# A nanobody against a bacterial nucleotidyl transferase domain protein

A phenylalanine projected from a helix at the centre of the site, with a leucine and an isoleucine beside it and charged residues around the rim. This surface belonged to the target, a polymerase nucleotidyl transferase domain-containing protein from the Bacteroidota/Chlorobiota group. Every verdict on binding, like every structure, came from prediction rather than measurement.

Target sequence: MRTLDDIRAQLQAELPMLRERYDVDRIGICGSYVRGEQTEDSDLDLLVTFTETPGLIEFIGLERYLEDALGVSVDLGTPDGLKEGPAAENIHREVEYL

Starting nanobody: QLQLVESGGGLVQPGGSLRLSCEASGFTVGERIMGWYRQAPGKQRELVAFITRLGFPVYADSVKGRFTISRDNAKNTVYLQMNSLRPEDTAIYYCAKFKRGLFYVDDEDNIYWGKGTPVTVSS

Co-folded model of the target and the binder:
């Protein structure tokens, strides 16, 4: 089972390639991994912004790349796409941007 | 029992707008990737848009800038706002729930389909 520190370090190493190939601007870790509550079945929750909005193929490609590289299921979101409410408030409070 | 009920389709003139709704039961829309597919007569079903569990909307190039996917977790409903409609948007539109992330997006067994709502764009 991977830890937050493990995931952060790998994402930092990947960040230059993510910016160049996938137009990633910022990436933040949230959810169970940042709270230390992850299980073997937990998704890694990432908030991502882009310099150019990806299309379907590009977005799916990014998610598949991250899952393959990190060895965990990944769920991508955007800070602007979060609805108000207790869940969104928790995410904004806890997110750790690289 | 899982159920997706689409509504809001109809006949509209080119340049018009429609808002499709998909009311879900048996699961919470905010806990799954939700999307819209469409199937024109004689064509294969194609993915139009989806919204991730964390709220990130993604669109096919053919509809980008004209369509907006959204959801209302309190109403357990997903929407597709369709603006600037064209005759080529004529299709049956299906709400879709992804059973397991985007990794298997091209696998029909990964997707639970609604019954569809027809949209006709014609003068």
């Amino acid at each position: 089972m991977r830890t937050l520190d493990d995931i952060r370090a790998q994402l930092q190493a990947e960040l230059p390639m993510l910016r160049e190939r996938y137009d990633v601007d910022r990436i933040g870790i949230c959810g169970s991994y940042v709270r230390g509550e992850q299980t073997e079945d937990s998704d890694l929750d990432l908030l991502v912004t882009f310099t150019e909005t990806p299309g379907l193929i590009e977005f799916i490609g990014l998610e598949r790349y991250l899952e393959d590289a990190l060895g965990v299921s990944v769920d991508l979101g955007t800070p602007d796409g979060l609805k108000e409410g207790p869940a969104a408030e928790n995410i904004h409070r806890e997110v750790e941007y690289l | 029992q899982l159920q997706l009920v689409e509504s809001g389709g109809g006949l509209v003139q080119p340049g018009g707008s429609l808002r499709l709704s998909c009311e879900a039961s048996g699961f919470t829309v905010g806990e799954r990737i939700m999307g819209w597919y469409r199937q024109a007569p004689g064509k294969q079903r194609e993915l139009v848009a989806f919204i991730t569990r964390l709220g990130f909307p993604v669109y096919a190039d053919s509809v980008k800038g004209r369509f907006t996917i959204s959801r209302d977790n309190a109403k357990n409903t997903v929407y597709l706002q369709m603006n600037s409609l064209r005759p080529e948007d004529t299709a049956i539109y299906y709400c879709a729930k992804f059973k397991r992330g985007l990794f298997y997006v091209d696998d029909e067994d990964n997707i639970y389909w609604g019954k569809g709502t027809p949209v006709t764009v014609s003068s």

Numbering ran sequentially along each chain, without an antibody scheme. Each step was compared with the working design, the best variant up to then.

## The target's helix and the loops around it

The first step put serine in place of Phe103 in the binder's CDR3. The phenylalanine had rested against the target's Arg64 and Glu67, its backbone hydrogen-bonded to that arginine. In predicted binding, the variant was superior to the start and became the working design. Serine hydrogen-bonded to Glu67, although shedding a bulky ring at this charged rim may have mattered more.

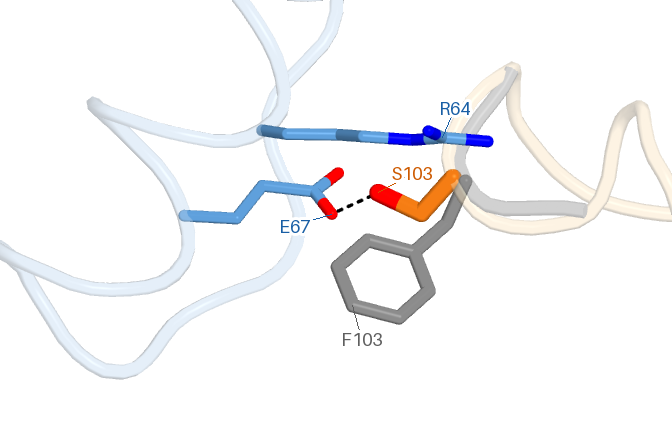
Serine (orange) in place of Phe103 (gray), beside the target's Arg64 and Glu67 (blue). Throughout, dashed lines are the polar contacts of just the one model drawn; the description keeps to bonds found in a majority of the models.

Next came alanine in place of Phe56 in CDR2 and isoleucine in place of Leu102. The ring had touched the target's Phe50, Phe59, Gly77 and Thr78, and the leucine its Phe59 and Glu63. As a result of these swaps, computed affinity was gained, and both were kept. Ala56 lost only the target's Phe50, while Ile102 lay against its Ile60 and Glu63. Neither swap could be credited alone.

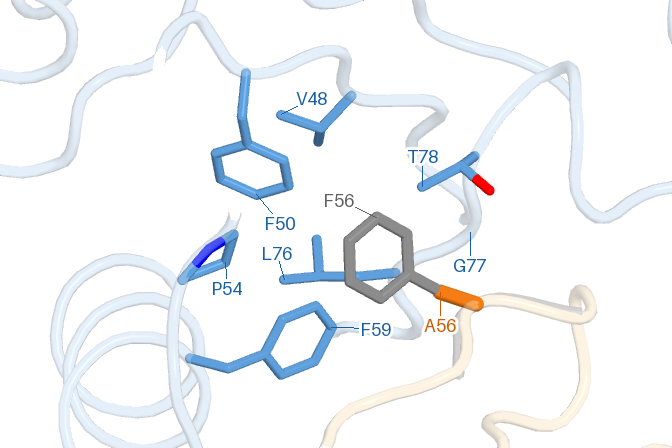
Alanine in place of Phe56, near the target's Phe50, Phe59, Gly77 and Thr78.

One step combined tyrosine in place of Thr52, glutamine in place of Ala56, leucine in place of Val58 and alanine in place of Ile102. The first three originals had all touched the target's central Phe59, and the isoleucine its Ile60 and Glu63. Under these swaps, modelled binding was far worse, and they were dropped. No reliable pose emerged; three larger side chains may have crowded Phe59.

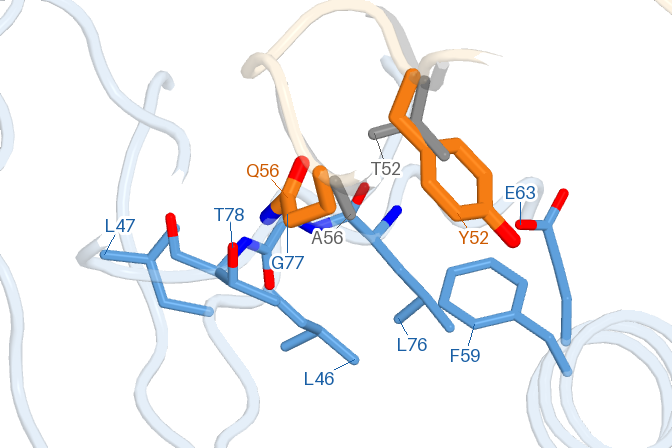
Tyrosine in place of Thr52 and glutamine in place of Ala56, laid onto the earlier pose near the target's Phe59 and Leu76.

Isoleucine in place of Thr28 and serine in place of Val29, CDR1 positions without lasting target contact, came with alanine in place of Val58 and histidine in place of Tyr59. Val58 had touched the target's Leu56 and Phe59, and Tyr59 had shared a backbone hydrogen bond with that leucine. Following this step, the nanobody was predicted to bind more strongly, and all four swaps stayed. Ala58 kept both contacts, while His59 only grazed the target. The binder's Leu54 reached the target's Leu82, and the Ile102 backbone bonded to the target's Glu63. This suggested a subtle reseating, attributable to no single swap.

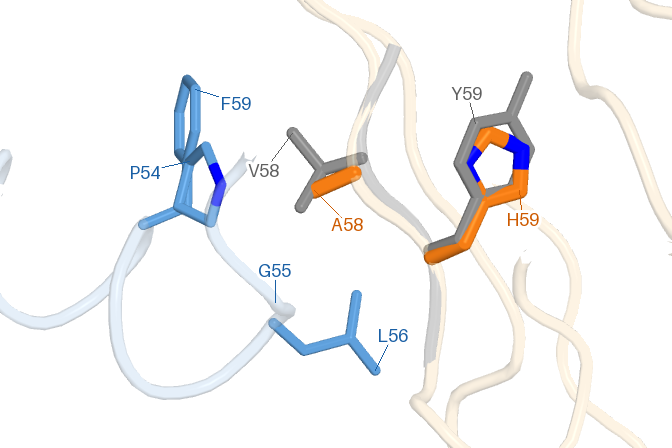
Alanine in place of Val58 and histidine in place of Tyr59, by the target's Leu56 and Phe59.

Proline in place of the binder's Phe50 was paired with leucine in place of Ile102. The ring had covered the target's Leu56, Phe59 and Ile60, and the isoleucine its Ile60 and Glu63. For predicted binding, the pair was a large setback and was discarded. Leu102 preserved the isoleucine's contacts, but Pro50 reached only Leu56, and two framework contacts disappeared. Proline was the likelier cause, removing hydrophobic cover and perhaps distorting its strand.

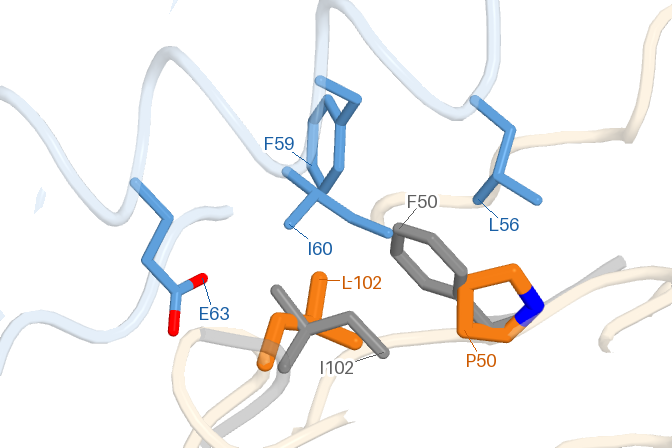
Proline in place of Phe50 and leucine in place of Ile102, along the target's Leu56, Phe59, Ile60 and Glu63.

## The CDR2 tip and the target's strands

Isoleucine was tried in place of Leu54, which had nestled among the target's Asp45, Asp75, Leu76 and Leu82. In modelled binding, the variant was far inferior, so leucine stayed. Isoleucine touched the target's Gly77 instead of Leu82, and the binder's Ala58 and Ile102 each lost a contact. Branching nearer the backbone probably suited this recess poorly.

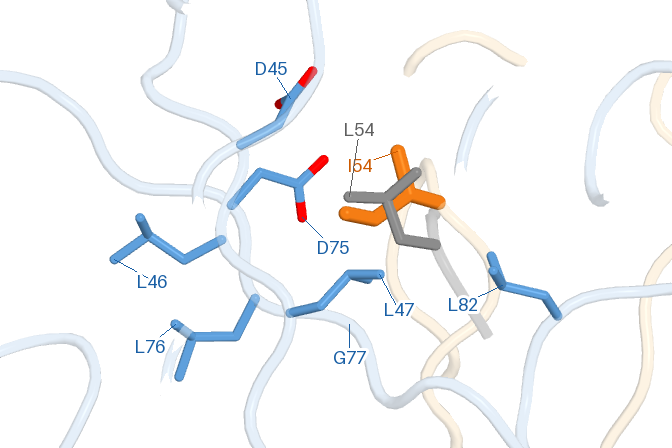
Isoleucine in place of Leu54, among the target's Asp45, Asp75, Leu76 and Leu82.

Valine in place of Leu54 then came with serine in place of Thr52, valine in place of Ile102 and asparagine in place of Ser103. Thr52 had touched the target's Phe59 and hydrogen-bonded to its Leu76 backbone, while the CDR3 pair had lined the helix. Much of the predicted affinity was lost as a result, and nothing was kept. Without a dependable pose, contacts could not explain the loss.

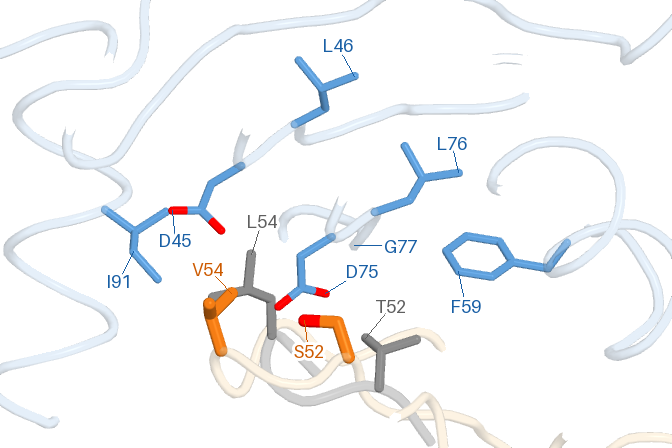
Valine in place of Leu54 and serine in place of Thr52, near the target's Asp45, Phe59 and Leu76.

Valine in place of Leu54 was also tested alone in the same recess. Under this swap, computed binding was far worse, and it was set aside. The complex could not be placed with confidence. Like isoleucine, valine branches early and may have lacked leucine's reach.

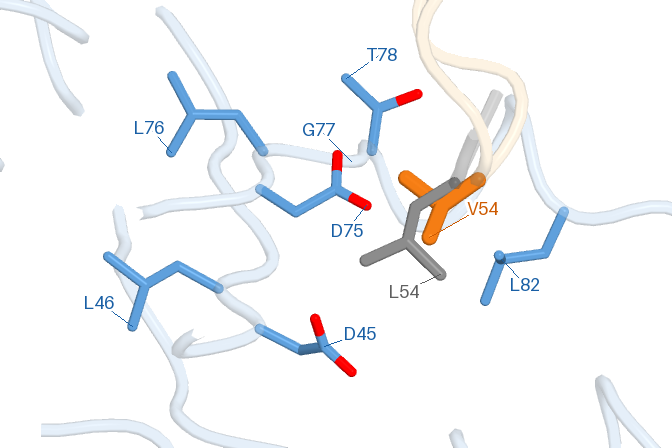
Valine in place of Leu54, laid onto the earlier pose by the target's Asp45, Leu76 and Leu82.

Proline went in place of Gly55, which had only brushed the target's Thr78 and Gly81. Following this swap, the nanobody was expected to bind far more weakly, so glycine remained. No trustworthy pose resulted; the turn plausibly needed backbone angles that proline cannot adopt.

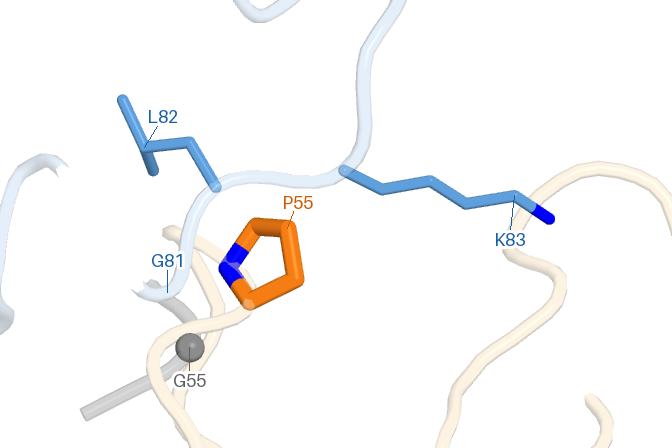
Proline in place of Gly55, near the target's Gly81, Leu82 and Lys83.

## The charged rims

Isoleucine was put in place of Ser103, which by then touched the target's Arg64 and hydrogen-bonded to both it and Glu67. In predicted binding, this was neither a gain nor a loss, and serine was retained. Isoleucine kept the backbone bond and leaned on the target's Glu63 and Arg64. The Glu67 bond vanished, as did the salt bridge from the binder's Asp106 to Arg64, so these links seemed replaceable.

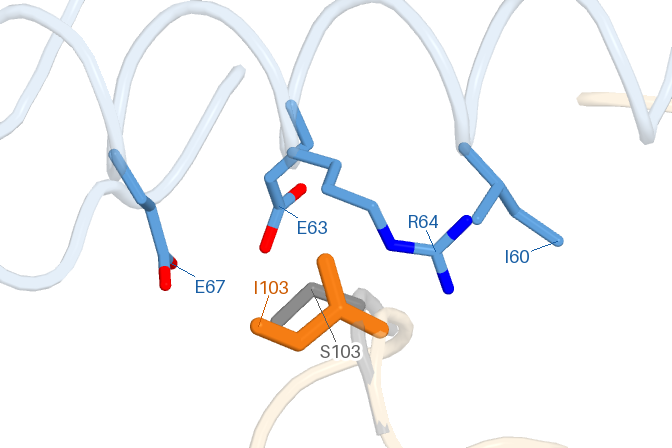
Isoleucine in place of Ser103, beside the target's Glu63, Arg64 and Glu67.

Another step put tryptophan in place of Arg53, which had formed salt bridges with the target's Asp45 and Asp75. In computed binding, the variant was far inferior to the working design and was dropped. Tryptophan merely skimmed Asp75, presumably leaving both carboxylates without a positive partner.

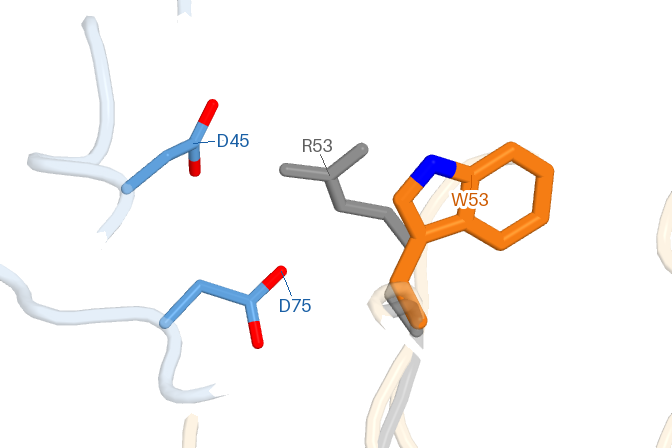
Tryptophan in place of Arg53, by the target's Asp45 and Asp75.

Alanine in place of Arg53, at the same aspartates, was combined with glycine in place of Ser103, at the opposite rim. Predicted affinity fell sharply as a result, and neither was kept. Ala53 made no salt bridges, and Gly103 retained only its backbone bond to the target's Arg64. Given the tryptophan result, the missing charge was the likelier cause.

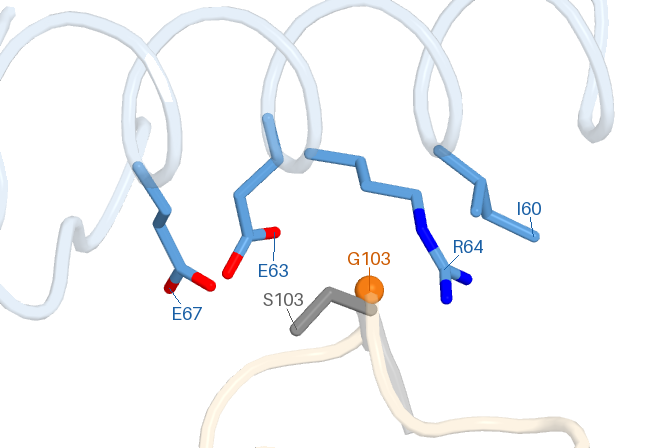
Glycine in place of Ser103, beside the target's Glu63, Arg64 and Glu67.

## The centre of the site and its surroundings

Lysine was tried in place of Leu54, whose neighbours included the target's two aspartates, Leu76 and Leu82. Under this swap, modelled binding was far worse, and leucine stayed. No credible pose was found. Despite the nearby acids, the recess apparently favored a nonpolar group of leucine's shape.

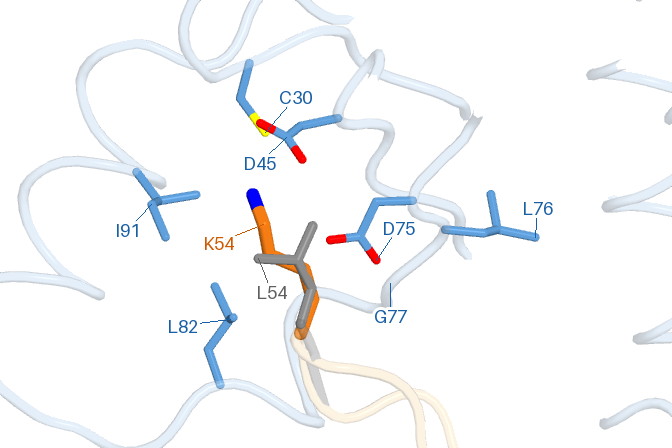
Lysine in place of Leu54, among the target's Asp45, Asp75, Leu76 and Leu82.

Tyrosine in place of Thr52 was paired with leucine in place of Ala58, both at positions touching the target's Phe59. Following these swaps, the nanobody was predicted to bind far more weakly, and both were discarded. The pose was uncertain, as when these positions were enlarged before, again suggesting too little room.

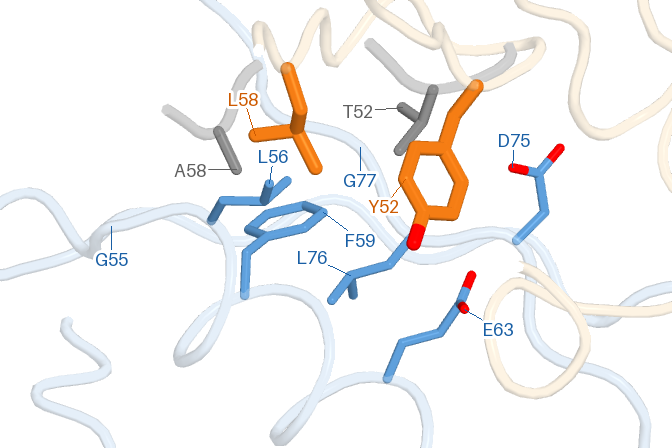
Tyrosine in place of Thr52 and leucine in place of Ala58, near the target's Leu56, Phe59 and Leu76.

Alanine went in place of Ile33, a CDR1 residue with no persistent target contact. In computed binding, this was an improvement, and it joined the working design. Alanine also stayed clear of the target, but the binder's Ser103 gained a backbone hydrogen bond to the target's Glu63. Any benefit was probably indirect, perhaps from giving CDR3 room to settle.

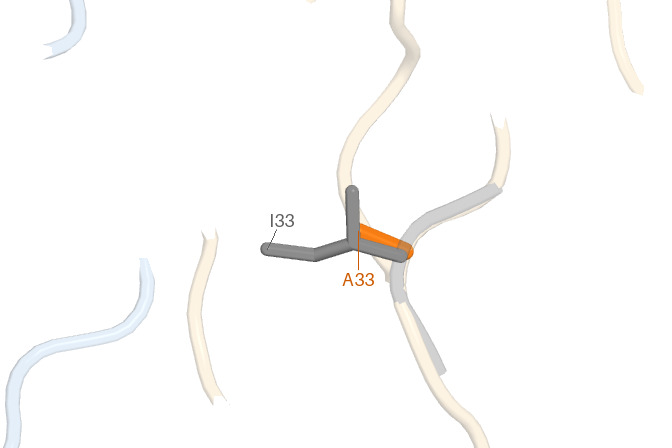
Alanine in place of Ile33, with no target residue near enough to draw.

Asparagine in place of Gly101 came with leucine in place of Ile102. Glycine had scarcely met the target's Glu63, while isoleucine had covered its Phe59, Ile60 and Glu63. In predicted binding, the variant was on par with the working design, which stood. Asn101 hydrogen-bonded to the target's Glu67, Ser73 and Val74 backbone, while Leu102 kept only a backbone bond to Glu63. New polar contacts may have offset lost packing.

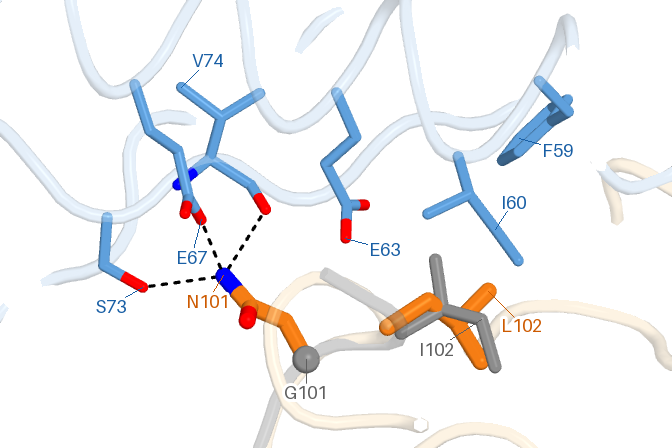
Asparagine in place of Gly101 and leucine in place of Ile102, near the target's Glu63, Glu67, Ser73 and Val74.

## The whole interface

The best design, predicted to bind far better than the start, carried Ile28, Ser29, Ala33, Ala56, Ala58, His59, Ile102 and Ser103.

Its sequence: QLQLVESGGGLVQPGGSLRLSCEASGFISGERAMGWYRQAPGKQRELVAFITRLGAPAHADSVKGRFTISRDNAKNTVYLQMNSLRPEDTAIYYCAKFKRGISYVDDEDNIYWGKGTPVTVSS

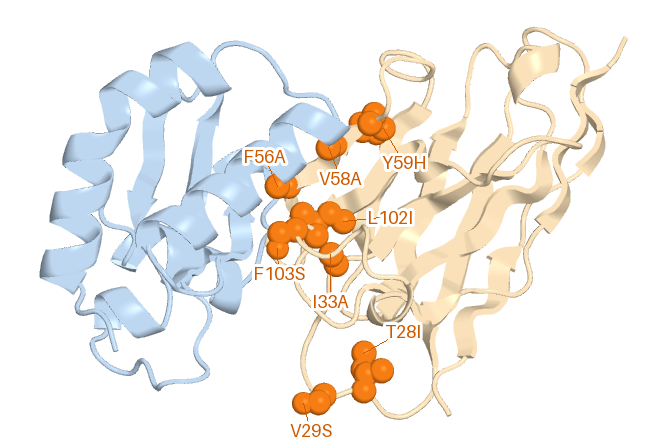
The final complex, with the target pale blue, the binder pale orange and side chains differing from the start as orange spheres.

The predictions favored nonpolar cover for the target's Leu56, Phe59 and Ile60, supplied by the binder's Leu47, Phe50, Ile102 and Val105, with small residues at 52, 56 and 58. At the CDR2 tip they favored Arg53 against the target's paired aspartates, leucine specifically at 54 and glycine at 55. Binder position 103 accepted serine or isoleucine, with serine preferred to phenylalanine, and alanine outranked isoleucine at 33. They disfavored removing the charge at 53, early branching or lysine at 54, and variants carrying proline at 50 or 55 or added bulk at both 52 and 58.